Client: Which surface of YqzH, an uncharacterized Bacillus subtilis protein, does this antibody Fv cover?

Target: MEKFVEKMLGQALRQYGRNVAIDPLSPYEKQSLKAALQERRNEEPDEDLHAHIEDIIYDYVTNQGLFS

Starting design: VH: QVQLVESGGGVVRPGRSLRLSCAASGFTLGDYLMNWVRQAPGKGLEWVAYITQKLNFYYYRDSVKGRFTISRDDSKNTLYLQMNSLRTEDTAVYYCARSDKTTTPSGQRFIYIAVWGLGTTVTVSS VL: DIVMTQSPLSLSVTPGEPASISCRSSQSLVKRSGYSSLDWYLQKPGHSPQLLIYLVSKRHSGVPDRFSGSGSGTEYTLKISRVEAEDVGVYYCMQNYRPSWTFGQGTKLEIK

The predicted pose of the binder on its target:
């Protein structure tokens, strides 16, 4: 996974009280978030990367969308 | 029977603290996204914070960030709101509320606030 | 934050007549799935709020079919086909499209 994308995911998660420096993303979380991000980038390639990350993290933490 | 009962409200001066409790019965509180929603006298509803099921993610409205802490104790099936540095504008009835989840035919999950508590009153006045 | 604006703020309705309440959002509430994150609540006098409608048009359990919701984008409507005495109270729309969840300012419904 791209180091910049991982950093952006961690920053977005911090808004919800998750500090990935202390509580790193699990392999399952990385796989799920990476897949969700790629799908959104494929569907809306012109959309800002930061906006995609905010959307997937909001859906992830609130158990919305297609996350399992 | 699903029920939410708030307690811990009271009258305090600005700068003081209160802790609200919400006792849940009829369901396991840790399985749901839980909310605090408040209503100032004669005013509308205002969302305050939520805490998510099992992973303990949380989010706060800007006006309470750094002052309020949402938490839960699964062994007591109880939701909490620790309110520090209280201000007169925090005066309200505080509701505990449970969000439920629905899945659409396309497999998309959405949440909505479905169950509301009775409310507990917080008055902050000099 | 997404601002939710209701109109009218107050209604006085003869029993048996229809009522319509509108809710406007400062930005679209439509998710990529095509669903909108817009819900409606009723707070009866002296009571806690109760859910009426979620996802624009889905009636919560026990809500009579005289209540209906519609809309998309930034414009949403709650309709009551024939108002009854038990419908008195304040109606709120609410969005959870983005993290800071917001309600409309409320619409008070009274009986003439």
């Amino acid at each position: 996974m791209e180091k910049f994308v991982e950093k952006m995911l961690g920053q977005a998660l911090r808004q919800y009280g998750r500090n990935v420096a202390i509580d790193p993303l699990s392999p399952y979380e990385k796989q799920s978030l990476k897949a969700a991000l790629q799908e959104r980038r494929n569907e809306e390639p012109d959309e800002d990367l930061h906006a995609h990350i905010e959307d997937i993290i909001y859906d992830y933490v609130t158990n919305q969308g297609l996350f399992s | 029977q699903v029920q939410l009962v708030e307690s811990g409200g009271g009258v305090v001066r600005p700068g003081r603290s209160l802790r609200l409790s919400c006792a849940a019965s009829g369901f396991t509180l840790g399985d749901y996204l839980m909310n605090w929603v408040r209503q100032a006298p004669g005013k509308g509803l205002e969302w305050v914070a939520y805490i998510t099921q099992k992973l303990n993610f949380y989010y706060y409205r800007d006006s309470v960030k750094g002052r309020f802490t949402i938490s839960r104790d699964d062994s007591k099936n109880t939701l909490y709101l620790q309110m520090n540095s209280l201000r007169t504008e925090d005066t309200a009835v505080y509701y505990c509320a449970r969000s439920d989840k629905t899945t659409t035919p396309s497999g998309q999950r959405f949440i909505y606030i479905a169950v509301w508590g009775l409310g507990t009153t917080v008055t902050v006045s000099s | 934050d997404i601002v939710m604006t209701q109109s009218p703020l107050s209604l006085s309705v003869t029993p048996g007549e229809p009522a319509s309440i509108s809710c406007r959002s400062s930005q679209s509430l439509v998710k990529r799935s095509g669903y909108s994150s817009l819900d409606w609540y009723l707070q009866k006098p002296g009571h806690s709020p109760q859910l009426l409608i979620y996802l624009v048009s889905k009636r919560h359990s026990g809500v009579p079919d005289r209540f209906s919701g519609s809309g998309s984008g930034t414009e949403y409507t709650l309709k009551i086909s024939r108002v009854e005495a038990e419908d008195v109270g304040v109606y709120y729309c609410m969005q959870n499209y983005r993290p800071s969840w917001t309600f409309g300012q409320g619409t008070k419904l009274e009986i003439k």

Consultant: Mainly the last helix, the tail beyond it, and the end of an early helix with its adjoining loop. All structures and effects here come from computational predictions and their comparison, not from measurement. Numbering is sequential along each chain; binder residues carry VH or VL, and unprefixed residues are the target's.

Client: What does the first round, VH R109L, do?

Consultant: It is predicted to impair binding greatly. In CDR-H3, VH Arg109 hydrogen-bonds to Asn63 and the backbones of Gly65 and Phe67. Leucine only rests against Asn63, suggesting that the tail needs a long hydrogen-bond donor. The starting design remains the template, our running best.

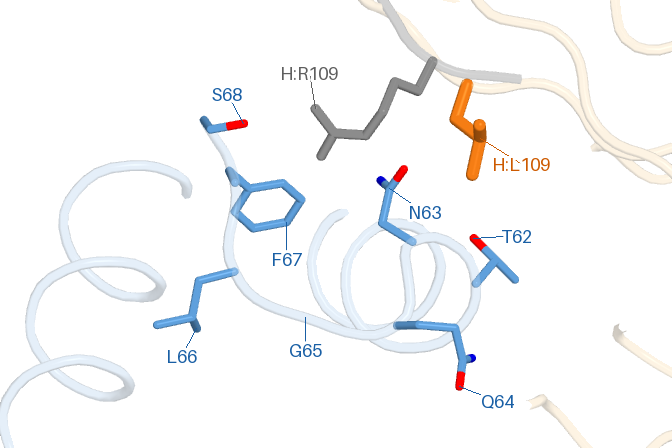
VH R109L beside the target stretch Thr62 to Ser68, with the old side chain gray, the new orange and target residues blue. These views use one predicted model apiece and draw its polar contacts as dashes; the text counts only contacts that most of the models share.

Client: And VH F57Y, in CDR-H2?

Consultant: The predicted effect is positive, and this becomes the template. The ring still lies against Leu13, Tyr16, Arg18 and Val61, losing Tyr60 but gaining a hydrogen bond to Arg18. The hydroxyl probably suits this hydrophobic patch's polar rim.

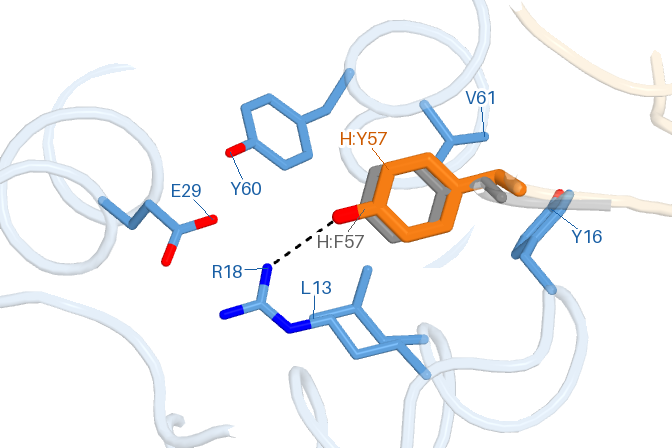
VH F57Y among target Leu13, Tyr16, Arg18, Tyr60 and Val61.

Client: What about VH Q53D, K101T and I111T together?

Consultant: That design is less likely to bind, by the model, and is dropped. VH positions 53 and 101 still graze Asn63, and VH Thr111 keeps the Gln64 contacts. Elsewhere VH Arg109 loses Phe67, which may matter, but no single edit can be blamed.

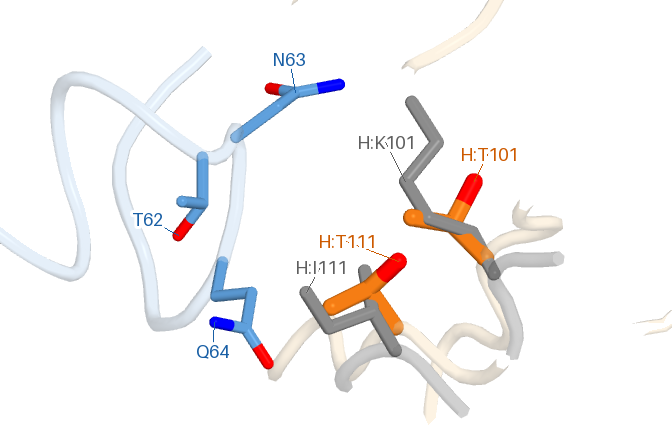
VH I111T and K101T near target Thr62, Asn63 and Gln64.

Client: And VH Q53D alone?

Consultant: The predicted effect is neutral, so the template stays. Either side chain at this CDR-H2 position only brushes Asn63.

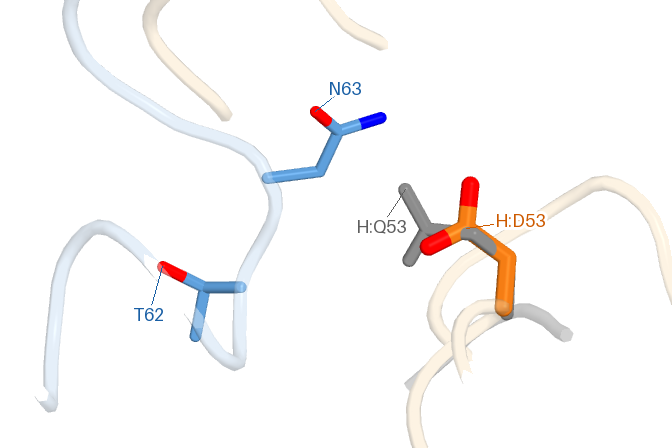
VH Q53D near target Thr62 and Asn63.

Client: How do VH T52W, VH Q53T and VL R98W fare?

Consultant: Their predicted effect is strongly negative, and none is kept. VH Trp52 reaches Asn63, which VH Thr53 leaves. In CDR-L3, VL Trp98 trades a salt bridge with Asp55 for packing against Glu54, Asp55 and Tyr58. VH Arg109 also loses its bonds to Gly65 and Phe67. Added bulk and lost charge pairing could both contribute.

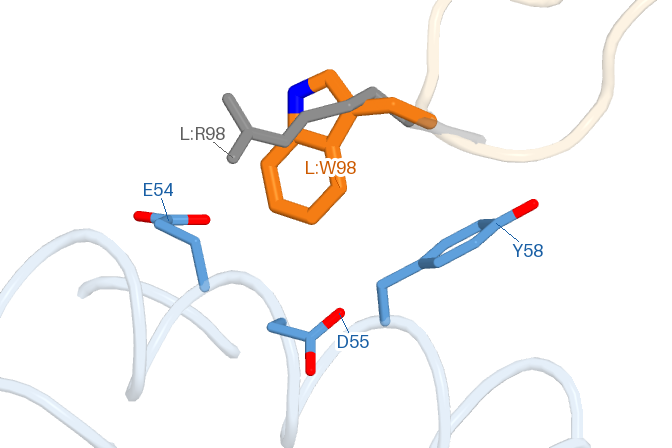
VL R98W beside target Glu54, Asp55 and Tyr58.

Client: What of VH L55R, T104V and Q108S?

Consultant: Together they are predicted to improve binding slightly, and all enter the template. Where leucine had no lasting contact, VH Arg55 forms a salt bridge with Asp23, though near the like-charged Arg18. VH Val104 stays off the target, and VH Ser108 touches Gly65 where glutamine touched Leu66. The bridge may help, but its share isn't isolated.

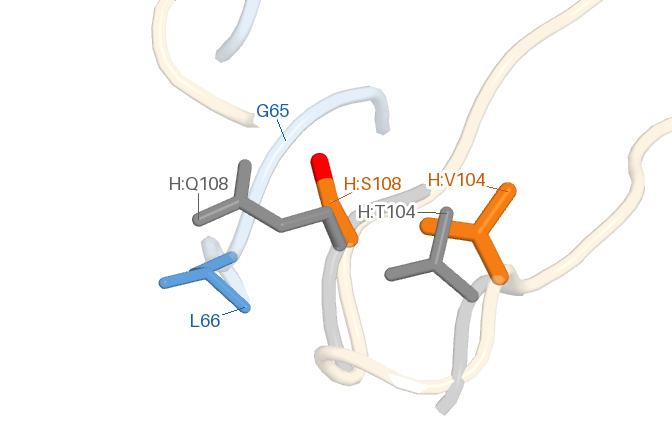
VH Q108S and T104V with target Gly65 and Leu66.

Client: Then VH V104T, I111T and A114S, all in CDR-H3?

Consultant: Predicted binding is about unchanged, and the template stands. VH positions 104 and 114 make no stable contact, while VH Thr111 holds Gln64 as isoleucine does, partly through its own backbone.

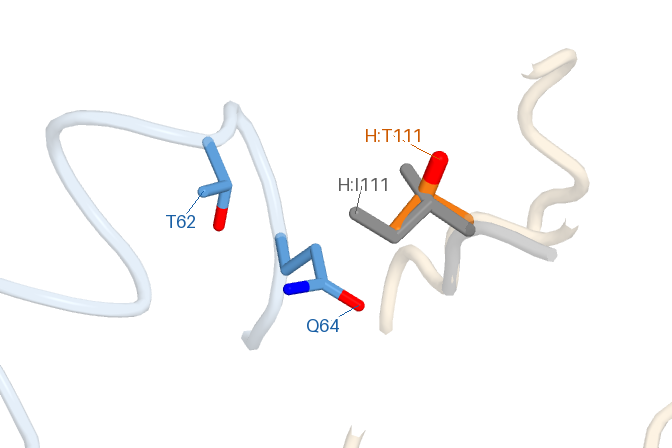
VH I111T beside target Thr62 and Gln64.

Client: What does VH Q53D do on the current template?

Consultant: Here it is predicted to improve binding, and it is carried forward. Glutamine skims Thr62 and Asn63, aspartate only Asn63, so the contacts don't explain the gain. Since the same edit was neutral earlier, its value may depend on the edits adopted in between.

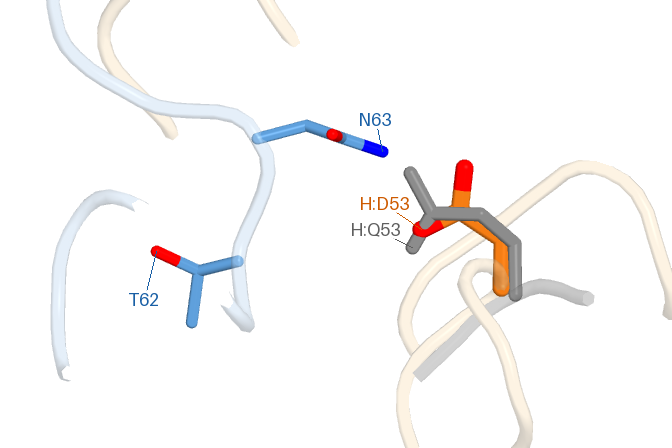
VH Q53D alongside target Thr62 and Asn63.

Client: And its neighbor, VH K54Y?

Consultant: The design is about as likely to bind, by the model, so lysine stays. Tyrosine preserves the hydrogen bond to Tyr60's backbone and the Asn63 contact, though it no longer packs against Tyr60.

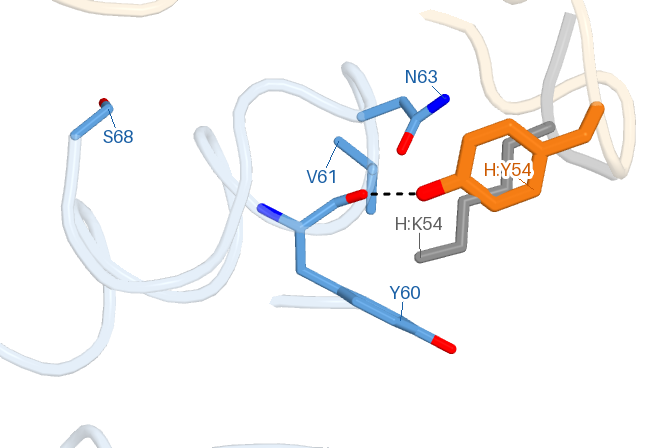
VH K54Y near target Tyr60, Val61 and Asn63.

Client: How about VH T52V?

Consultant: The predicted effect is slightly negative, so threonine stays. It sits against Thr62, which the similarly sized valine only grazes, and VH Arg109 loses its bond to Asn63's backbone. The hydroxyl may help seat CDR-H2.

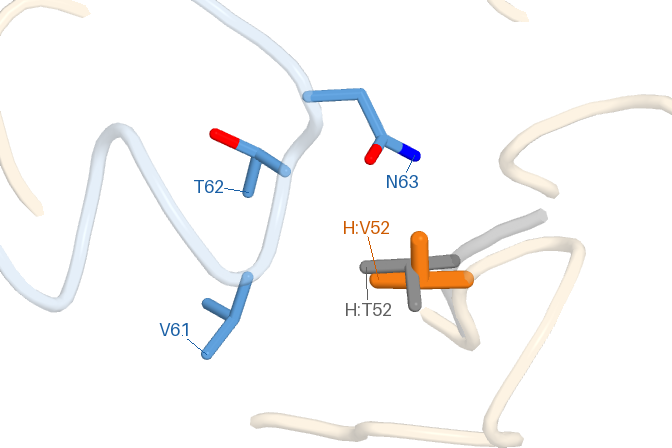
VH T52V beside target Val61, Thr62 and Asn63.

Client: What happens with VL W101Y, in CDR-L3?

Consultant: Predicted binding holds level, and the edit is not kept. Both rings pack against Tyr58 and hydrogen-bond to it, so either polar aromatic seems adequate.

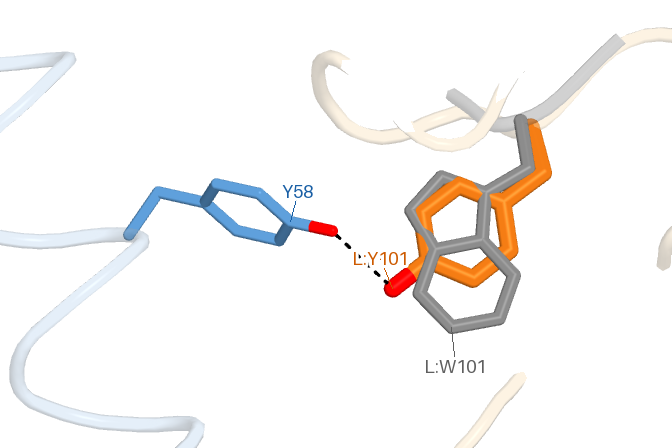
VL W101Y with target Tyr58.

Client: And VH I111N?

Consultant: Its predicted effect is neutral, leaving the template alone. Isoleucine touches Thr62 and Gln64 and bonds to the latter; asparagine still touches Gln64 but bonds to Thr62's backbone, perhaps an even trade.

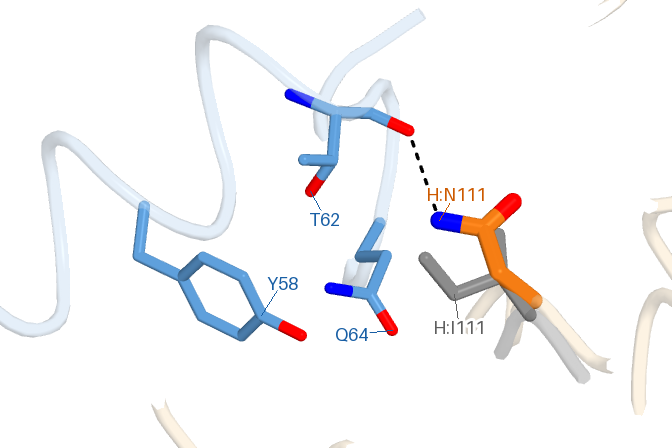
VH I111N near target Tyr58, Thr62 and Gln64.

Client: What about VH Y50M, in CDR-H2?

Consultant: By the model, binding is about equally likely, and tyrosine stays. Methionine contacts Tyr16 instead of Thr62, so one packing contact may offset the other.

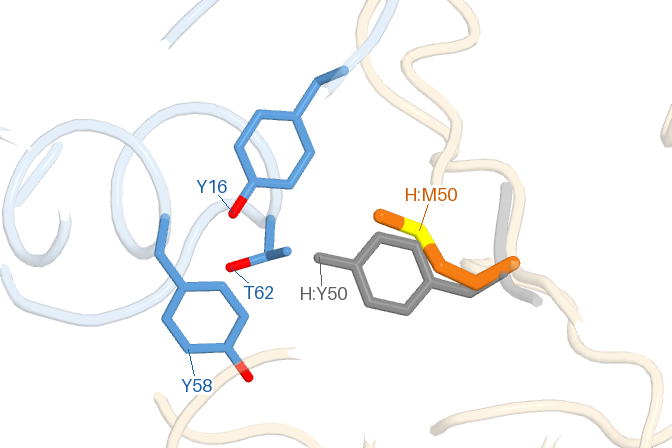
VH Y50M among target Tyr16, Tyr58 and Thr62.

Client: How does the round combining VH I111T, VL S33K and VL S37A go?

Consultant: The predicted effect is negligible, and none is adopted. VH Thr111 keeps Gln64 but loses Thr62, and neither CDR-L1 position engages the target before or after. Salt bridges from VL Arg32 to Glu43 and VL Arg98 to Asp55 disappear without evident net cost.

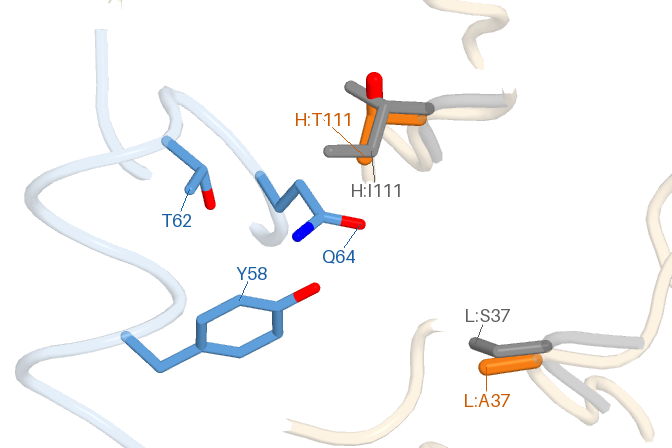
VH I111T and VL S37A with target Tyr58, Thr62 and Gln64.

Client: And VH Y59T?

Consultant: It is predicted to leave binding much the same, so the template holds. Threonine keeps this CDR-H2 position against Tyr16 and replaces packing on Gln15 with a hydrogen bond to its backbone, possibly compensating for the lost ring.

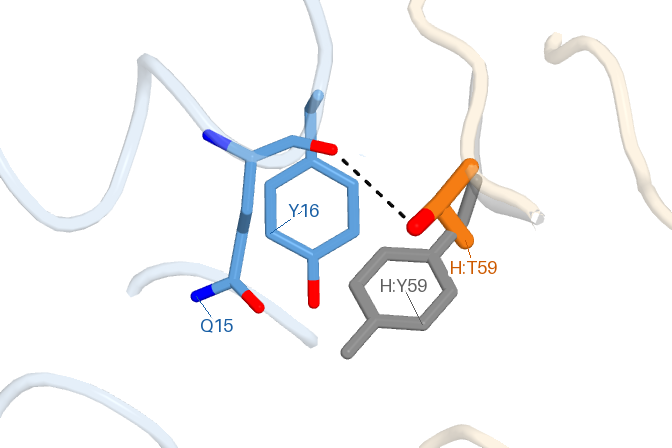
VH Y59T beside target Gln15 and Tyr16.

Client: What does VH K54N do?

Consultant: The predicted effect is neutral, and lysine remains. Asparagine loses the packing against Tyr60 but still bonds to its backbone and touches Asn63.

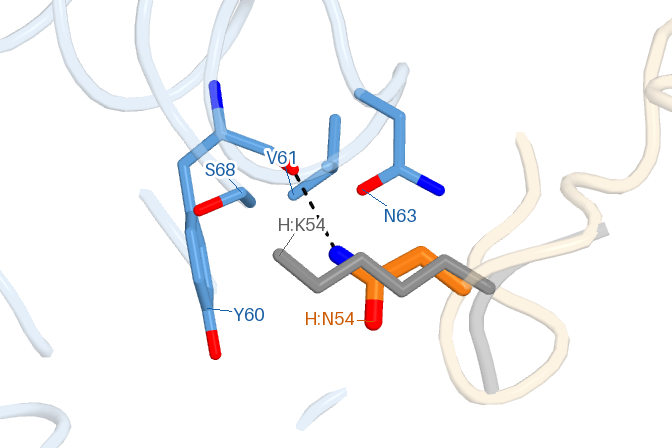
VH K54N near target Tyr60, Val61 and Asn63.

Client: And VH K54L?

Consultant: It is predicted to impair binding slightly and is dropped. Leucine touches Val61 instead of Tyr60 and Asn63, and VH Arg55 loses its bridge to Asp23. Lysine, tyrosine and asparagine can all donate a side-chain hydrogen bond to Tyr60's backbone; leucine cannot, which plausibly explains the difference.

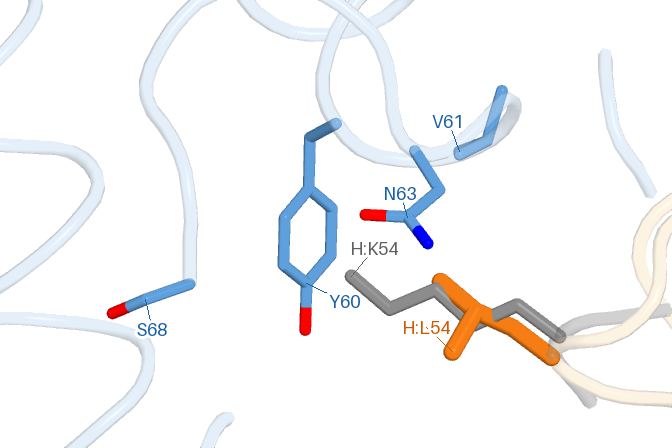
VH K54L near target Tyr60, Val61 and Asn63.

Client: Which design is best overall?

Consultant: The one carrying VH Q53D, L55R, F57Y, T104V and Q108S. By the model, it is far more likely to bind than the start, and its interface is confidently predicted.

Final design: VH: QVQLVESGGGVVRPGRSLRLSCAASGFTLGDYLMNWVRQAPGKGLEWVAYITDKRNYYYYRDSVKGRFTISRDDSKNTLYLQMNSLRTEDTAVYYCARSDKTTVPSGSRFIYIAVWGLGTTVTVSS VL: DIVMTQSPLSLSVTPGEPASISCRSSQSLVKRSGYSSLDWYLQKPGHSPQLLIYLVSKRHSGVPDRFSGSGSGTEYTLKISRVEAEDVGVYYCMQNYRPSWTFGQGTKLEIK

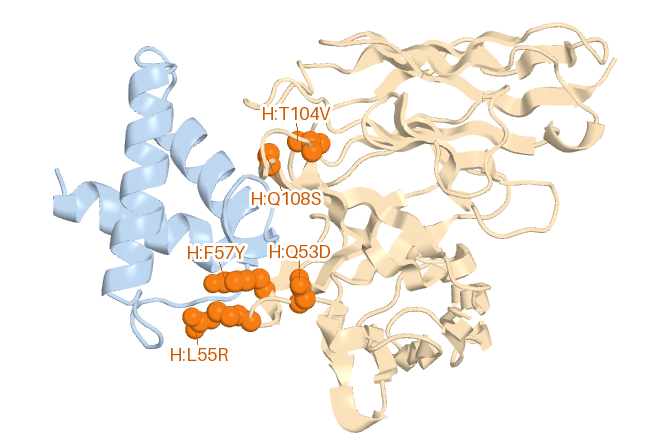
The final complex, with the target pale blue, the binder pale orange and side chains differing from the start as orange spheres.

Client: So what does this target want from a binder?

Consultant: The predictions favor arginine at VH 109, bonding to the tail's backbone, and tyrosine at VH 57, covering Leu13, Tyr16 and Val61 while bonding to Arg18. They mildly prefer a hydrogen-bond donor at VH 54 and threonine at VH 52. VH Arg55, Val104 and Ser108 are favored as a group, and VH Asp53 in their company. Tryptophan or tyrosine at VL 101 suits Tyr58, while VH 50, 59 and 111 tolerate some variation.

They argue against swapping polar side chains for purely hydrophobic ones at VH 52, 54 and especially 109, and against the combination of VH T52W, VH Q53T and VL R98W.